User: The target is a MarR family winged helix-turn-helix transcriptional regulator from Brachybacterium, and the binder is an 86-residue minibinder.
Target sequence: MPPDEPAAPRVPRMDPVHARAWRALVTVGQQLPARLDAQLTDDAGIINIEYAILGALAAAPDSTLRMGALAEGSLSSTPRTSKAVTRLQKRGLVERTSCAGDGRAINVHLTREGLRTYLRATPPHIELARDTILGDLSDEELTTLAGLLERVTDRLDDH
Starting binder sequence: MSEDLKELAKDVAKVIEIFFPDDDLFEKFKEVVNSGDIEELKAVARELYKKFEKADGSTDTATHKIFKKLLELLLEELEEEEEEEE

Modelled complex:
Amino acid sequence: MPPDEPAAPRVPRMDPVHARAWRALVTVGQQLPARLDAQLTDDAGIINIEYAILGALAAAPDSTLRMGALAEGSLSSTPRTSKAVTRLQKRGLVERTSCAGDGRAINVHLTREGLRTYLRATPPHIELARDTILGDLSDEELTTLAGLLERVTDRLDDH
Amino acid sequence: MSEDLKELAKDVAKVIEIFFPDDDLFEKFKEVVNSGDIEELKAVARELYKKFEKADGSTDTATHKIFKKLLELLLEELEEEEEEEE
């Protein structure tokens, strides 16, 4: 047991208001991806990062993005994004191609089957979000929630 | 119309319904998907495509791009289906 240190600083504490908000934020950050993965697996055989990649490609010109842009759009690291692209590629949902004039740069292109998979996944995914996860919140509460979360994510980007 | 193609058309309808639930052209699209008439489905899909192509400054540009891509996919599959039936 460490000796008592009467004048030394103690480990910083969160007051009850900060602790409650912190636990809520961490809980959502852990539970939400797991719930999304479960739904997407059941309805489309993909997980959330794969769905995000397919969606980013579906919205892109020529259904094509560089690997770095995919990582930003999926809110994930480049290594995690690359692994997800490899899994999608093995299933025929995306293709890797080299960029014209730069053999080291990698484009990722959405295949027709990838677009079909994204399409199949989207209705139940949106229903989960609107009807189950957010369904008990009013428009005013949703507006407040979005604003608060945007402020939090802005602070995360400062690091 | 094959079951795979019918499923594709129904999925396209579901995605568009999420964003445009009370649109007359979309309601017609839903009816035609259920009938399975390929020529009528192609006609309505083209009308929807033109609607999204003539975007009026919507704030959801990514969504319109996805809708156009889904309609293009559907139209391509419908034309392939007709060629096989000949």
How does the starting design sit?

Model: It lays two helices on the target. On helix 1, binder Leu8, Asp11, Val12, Val15 and Ile18 run along target Arg116, Leu119, Thr122, Pro123 and Ile126, with Lys14 against Pro123. On helix 4, binder Ile66 sits on target Ala58, Ala59 and Tyr118; Lys69 hydrogen-bonds to the backbone of Ala58 and Ala60 and to Ser63; Leu70 and Leu73 cover Leu115; and Glu77 and Glu80 form salt bridges with target arginines. The poses and the effects discussed here are all a prediction model's output; no experiment has confirmed any of them. This design is the first reference.

User: Take the mutant Ile66→Leu/Glu80→Val. Does it hurt or help predicted binding?

Model: It hurts. Leu66 keeps Ala58 but loses target Ala59 and Tyr118, and Val80 loses the salt bridge Glu80 makes with target Arg112. A likely reason is that valine has no charge to offer an arginine, though the two swaps can't be separated. The reference stands.

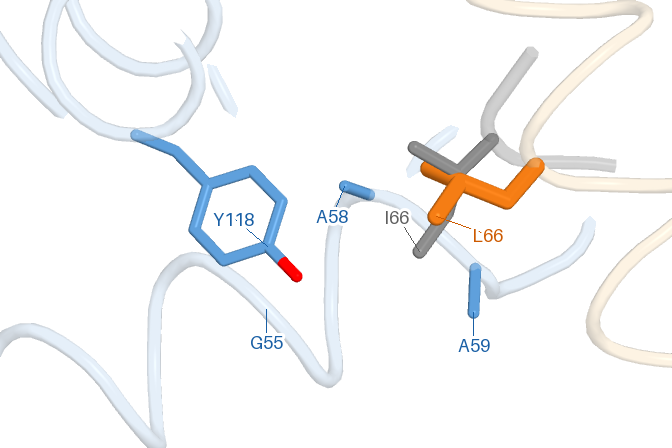
Close-up of Ile66→Leu, with the old side chain gray, the new one orange, and target Gly55, Ala58, Ala59 and Tyr118 blue. Each close-up shows one of several predicted models, with close polar atoms joined by dashes; the text follows the consensus of the predictions, so the two can differ.

User: Is predicted binding lost with Asp11→Leu/Leu73→Met?

Model: Yes, it declines. The contacts don't explain why: Leu11 reaches target Arg120 and Pro123 as well as Leu119, and Met73 adds Arg116 to Arg112 and Leu115. Val12 does lose Leu119 and Val15 loses Thr122, so helix 1 may settle less well. The reference is unchanged.

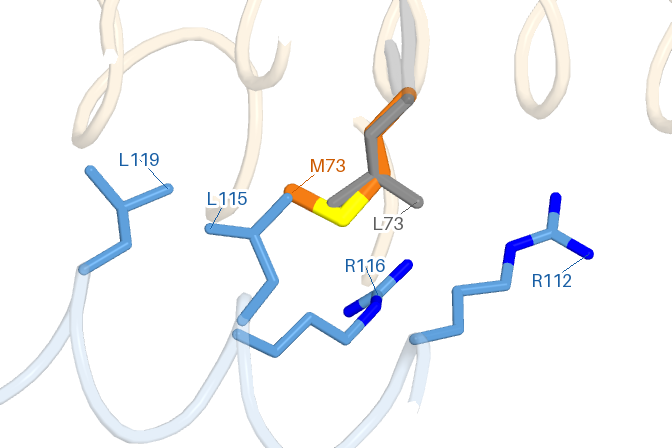
Close-up of Leu73→Met, with target Arg112, Leu115, Arg116 and Leu119.

User: Does Ala13→Tyr/Ile66→Thr retain, exceed or fall short of the reference's predicted binding?

Model: It falls short. Residue 13 touches nothing on the target before or after. Thr66 keeps Tyr118 but gives up target Ala58 and Ala59, plausibly because threonine is smaller and more polar than isoleucine. The reference stays.

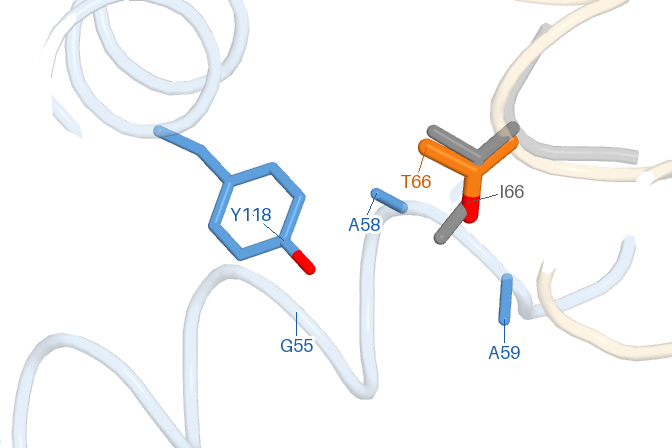
Close-up of Ile66→Thr, with target Gly55, Ala58, Ala59 and Tyr118.

User: Leu73→Val/Glu77→Trp: does this mutant hurt or help?

Model: It hurts, by a large predicted margin. Val73 keeps target Leu115 but drops Arg112, perhaps because it is shorter than leucine. Trp77 lies against Arg112 and Arg116 where Glu77 made salt bridges. Nearby, Ile66 loses Ala58 and Tyr118, and Lys69 loses its hydrogen bond to Ala58. Which swap does the damage is unclear, and the reference holds.

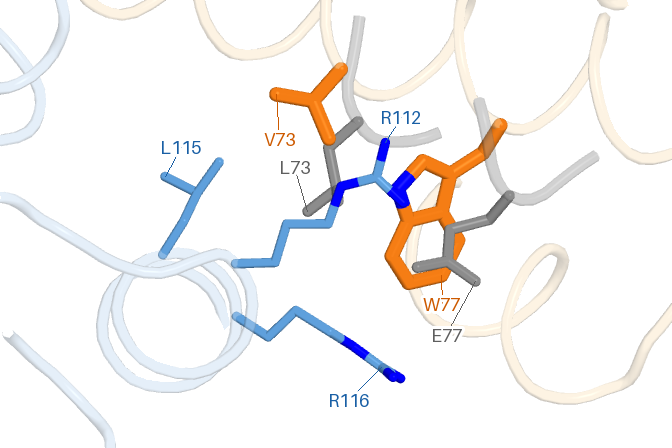
Close-up of Leu73→Val and Glu77→Trp, with target Arg112, Leu115 and Arg116.

User: Is predicted binding lost with Lys65→Arg/Glu85→Ala?

Model: No, it's gained. Lys65 makes only slight contact with target Ala59, while Arg65 hydrogen-bonds to that residue's backbone and packs against Ala59 and Pro61. Arginine's larger polar group may suit this exposed edge. Residue 85 has no steady contact either way, but the pair is judged together. This mutant becomes the reference, even though Ile18 loses Pro123 and Ile66 loses Tyr118.

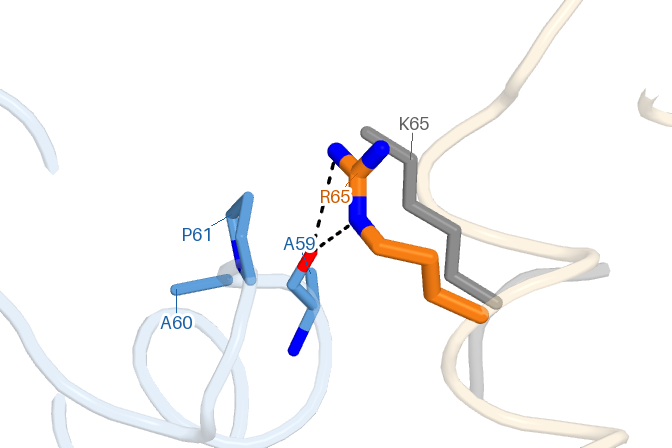
Close-up of Lys65→Arg, with target Ala59, Ala60 and Pro61.

User: On that new reference, does Val12→Ile/Val15→Thr/Ile66→Leu/Glu80→Gln retain, exceed or fall short of predicted binding?

Model: It falls short. Ile12 still covers target Leu119, but Thr15 has only faint contact with Leu119, Thr122 and Pro123. Leu66 trades Ala58 and Ala59 for Tyr118, and Gln80 loses the salt bridge to Arg112, as expected of a neutral side chain. Glu76 picks up a salt bridge to Arg112, evidently not enough to compensate. With four swaps, blame can't be assigned, and the reference remains.

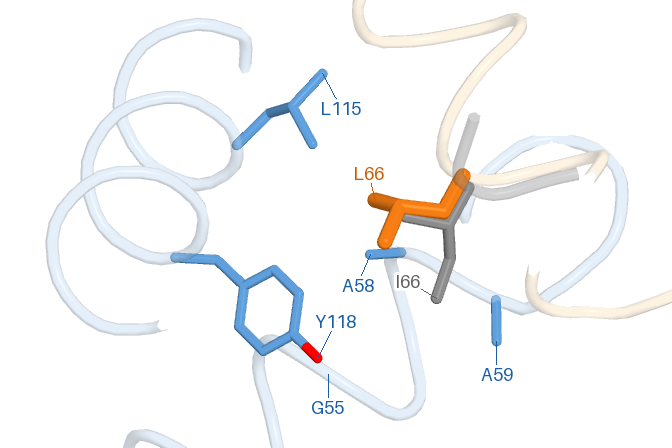
Close-up of Ile66→Leu, with target Gly55, Ala58, Ala59, Leu115 and Tyr118.

User: Does Ala62→Ile/Ile66→Val hurt or help?

Model: It hurts, according to the model. Yet Ile62 still packs on target Ala59, and Val66 still packs on Ala58 and Ala59, so the listed contacts offer no explanation. Valine's smaller size may fill the site less fully, but that is a guess. The reference is kept.

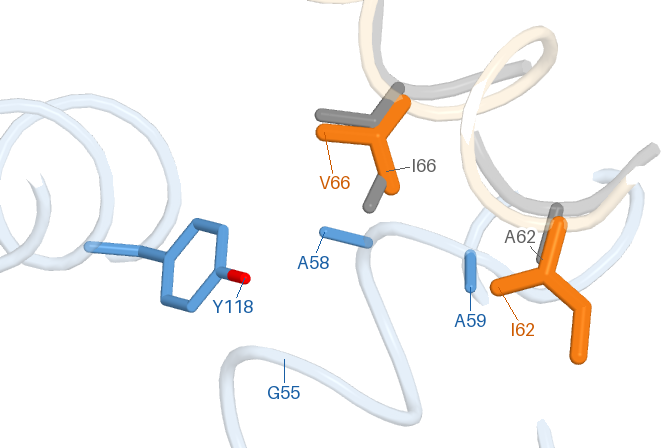
Close-up of Ala62→Ile and Ile66→Val, with target Gly55, Ala58, Ala59 and Tyr118.

User: Is predicted binding lost with Glu27→Lys/Leu70→Phe?

Model: No, it improves. Leu70 packs on target Leu115 and Leu119; Phe70 keeps both and adds Tyr118. A broad aromatic ring probably suits this greasy patch. Ile66 also regains Tyr118, and Phe19 reaches Ile126. Residue 27 never touches the target, though its share isn't tested separately. This mutant is the new reference.

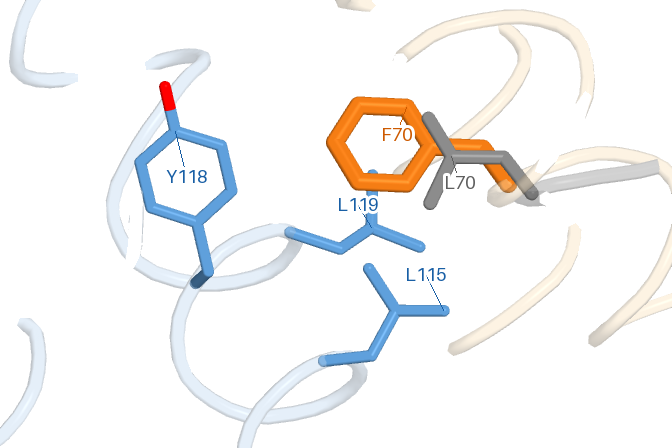
Close-up of Leu70→Phe, with target Leu115, Tyr118 and Leu119.

User: Against it, does Asp11→Val/Glu77→Arg retain, exceed or fall short of predicted binding?

Model: It falls short. Val11 packs on target Leu119 and Pro123, but Arg77 replaces two salt bridges with a positive charge close to target Arg116. Repulsion between like charges is a reasonable suspect. New salt bridges from Asp4 to Arg120 and Lys14 to Glu127 don't rescue the mutant, and the reference stays put.

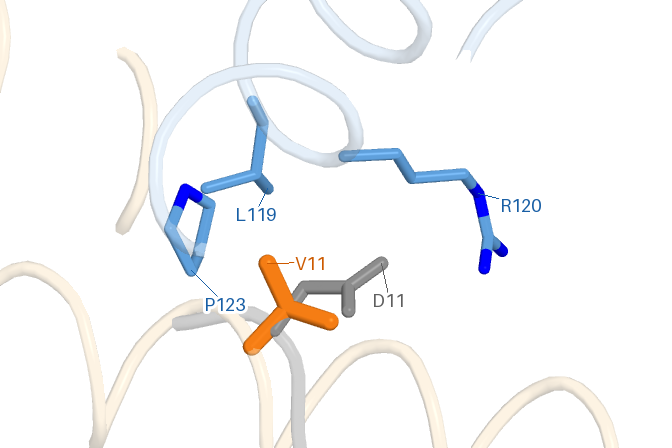
Close-up of Asp11→Val, with target Leu119, Arg120 and Pro123.

User: Glu77→Asn/Glu80→Met removes two acids. Does it hurt or help?

Model: Neither; predicted binding is about the same. Asn77 has no steady contact and Met80 only grazes target Arg112, so the salt bridges at both positions are gone. Binder Asp11 now forms one with Arg116, and Leu8 packs there too, which may make up the difference. The reference doesn't change.

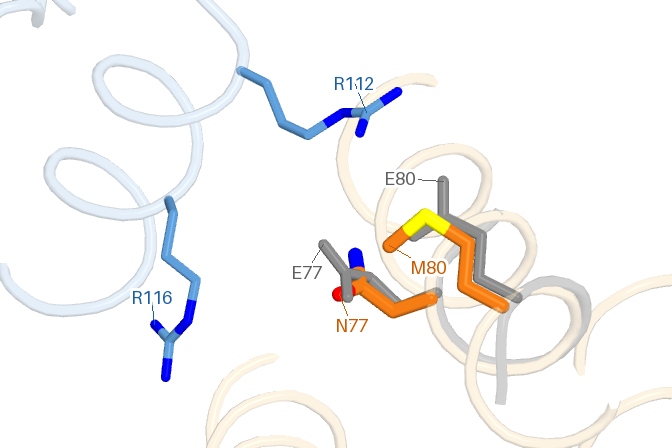
Close-up of Glu77→Asn and Glu80→Met, with target Arg112 and Arg116.

User: Is predicted binding lost with Ala62→Ser/Glu76→Ala?

Model: No, it's preserved, near enough. Residue 62 has slight contact with target Ala59 before and after, and residue 76 likewise with Arg112. Small changes at the margin of the interface would be expected to matter little. The reference carries on.

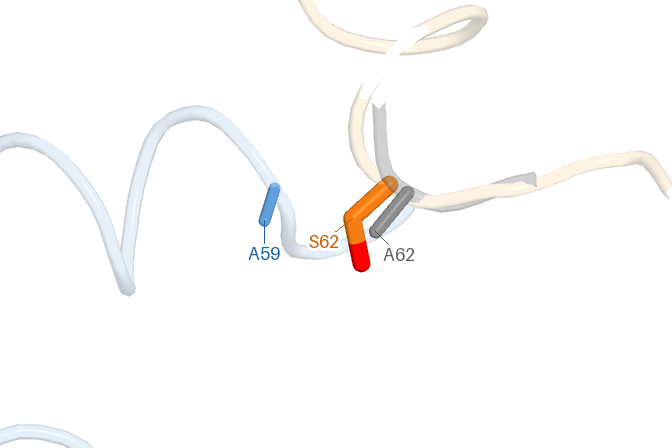
Close-up of Ala62→Ser, with target Ala59.

User: Does Ile66→Tyr/Glu76→Asp retain, exceed or fall short of the reference?

Model: It falls far short in the prediction. On paper Tyr66 gains: it keeps target Ala58, Ala59 and Tyr118, and adds packing and a backbone hydrogen bond at Gly55. But Lys69 loses its packing on Leu115, and tyrosine's bulk may be too much for the site. Asp76 still only grazes Arg112. The reference survives.

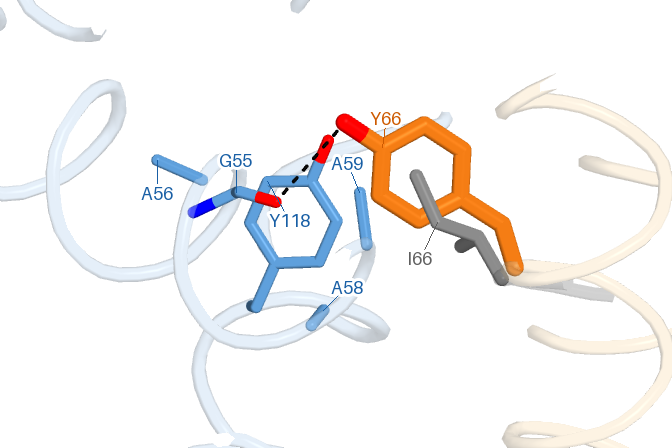
Close-up of Ile66→Tyr, with target Gly55, Ala56, Ala58, Ala59 and Tyr118.

User: Leu8→Ile/Glu77→Asp: hurt or help?

Model: Neither; the predicted level is about the same. Ile8 packs on target Arg116 instead of Leu119. Asp77 keeps Arg112 but loses Arg116, perhaps because aspartate is shorter. Glu76 gains a salt bridge to Arg112 as Glu80 loses its own, so the negative charge facing that arginine is largely reshuffled. The reference is retained.

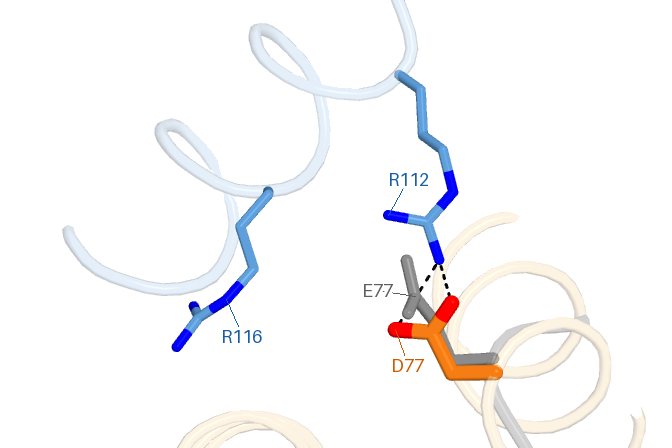
Close-up of Glu77→Asp, with target Arg112 and Arg116.

User: Is predicted binding lost with Leu8→Met/Asp11→Asn/Ile18→Ala/Glu72→Gly?

Model: No, it's gained. Met8 moves from target Leu119 to Arg116, Asn11 adds Pro123 to Leu119, and Glu76 gains a salt bridge with Arg112. Against that, Ala18 keeps only Ile126, giving up Pro123 and Arg130, and residue 72 has no steady contact. The contacts don't settle why the set works, and no single swap earns the credit. It becomes the reference.

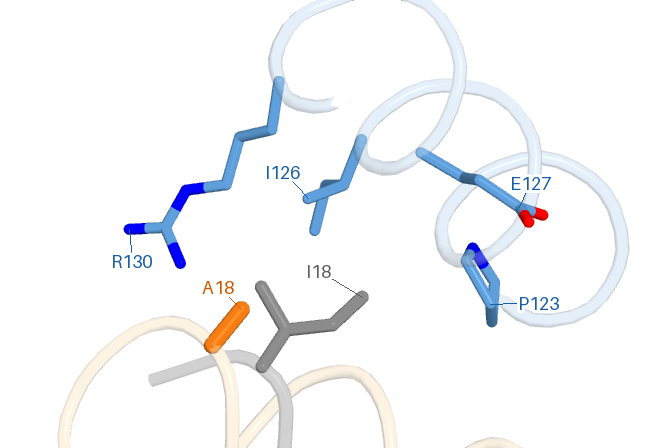
Close-up of Ile18→Ala, with target Pro123, Ile126, Glu127 and Arg130.

User: From there, does Arg65→Met/Glu76→Asp retain, exceed or fall short of predicted binding?

Model: It roughly retains it. Met65 still packs on target Ala59 but loses the backbone hydrogen bond and Pro61, since its side chain has no group to donate one. Asp76 loses the salt bridge to Arg112. Ile66 regains Tyr118, which may offset some of this. The reference is the same.

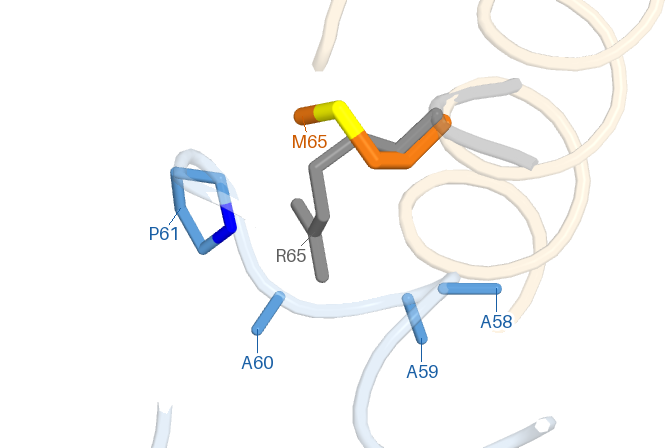
Close-up of Arg65→Met, with target Ala58, Ala59, Ala60 and Pro61.

User: And Arg65→Lys/Glu77→Tyr: hurt or help?

Model: Neither; it is predicted to be about equal. Lys65 keeps only its packing on target Ala59. Tyr77 swaps salt bridges for packing on Arg112 and Arg116, and an aromatic ring can lie favorably against arginine. Ile66 gains Tyr118, while Lys69 loses Ala58 and Leu73 loses Arg112. The reference holds its place.

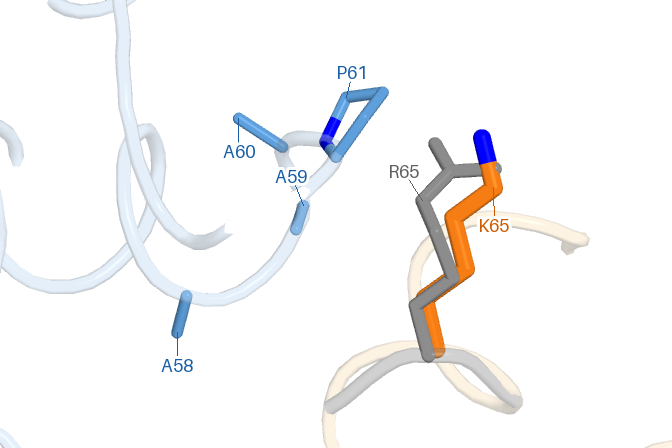
Close-up of Arg65→Lys, with target Ala58, Ala59, Ala60 and Pro61.

User: Is predicted binding lost with Ala18→Met/Lys69→Leu/Glu77→Asp/Glu80→Tyr?

Model: Yes, it declines. Leu69 still packs on target Ala58 and Leu115, but it can't make the hydrogen bonds Lys69 makes to Ala58, Ala60 and Ser63. Tyr80 loses the salt bridge to Arg112. Met18 adds Arg130, and Asp77 keeps both arginines. The lost polar contacts are the likeliest cause, though the swaps come together. The reference is not replaced.

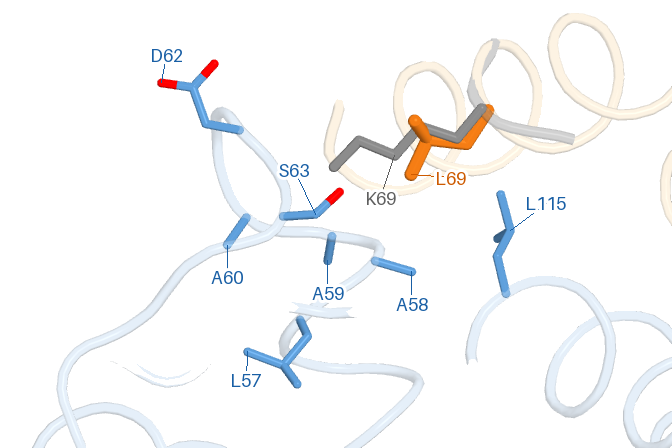
Close-up of Lys69→Leu, with target Leu57, Ala58, Ala59, Ala60, Asp62, Ser63 and Leu115.

User: Which design is best overall, then?

Model: The standing reference, which combines Leu8→Met, Asp11→Asn, Ile18→Ala, Glu27→Lys, Lys65→Arg, Leu70→Phe, Glu72→Gly and Glu85→Ala. It is predicted to bind far better than the start, with a confidently modelled interface.
Final binder sequence: MSEDLKEMAKNVAKVIEAFFPDDDLFKKFKEVVNSGDIEELKAVARELYKKFEKADGSTDTATHRIFKKFLGLLLEELEEEEEEAE

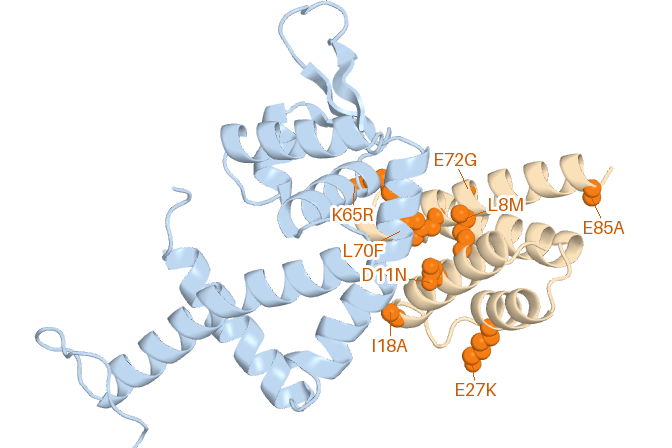
The whole final complex, target pale blue and binder pale orange, with the side chains that differ from the start as orange spheres.

User: What does this target want from a binder?

Model: The predictions favor a helix 4 that is greasy in the middle and polar at its ends. Position 66 prefers isoleucine: leucine, threonine, valine and tyrosine all appear in weaker mutants, though always beside another swap. Position 70 favors a broad aromatic such as phenylalanine over Leu115, Tyr118 and Leu119. Leucine is the safe choice at 73, since methionine and valine both come with losses. Lysine at 69 looks valuable for its hydrogen bonds around Ala58 to Ser63, on the evidence of one combined mutant. Arginine at 65 arrives with a gain, but lysine or methionine there later costs little.

Facing Arg112 and Arg116, acids at 76, 77 and 80 fit the charge, yet no single one seems essential: position 77 tolerates aspartate, and asparagine or tyrosine in some combinations. Avoid a positive charge there.

On helix 1, keep modest hydrophobic side chains at 8, 12, 15 and 18 along Leu119 to Ile126. Position 11 seems better polar than greasy, as leucine and valine both sit in weaker mutants. More contacts alone don't guarantee a better prediction, as Tyr66 shows.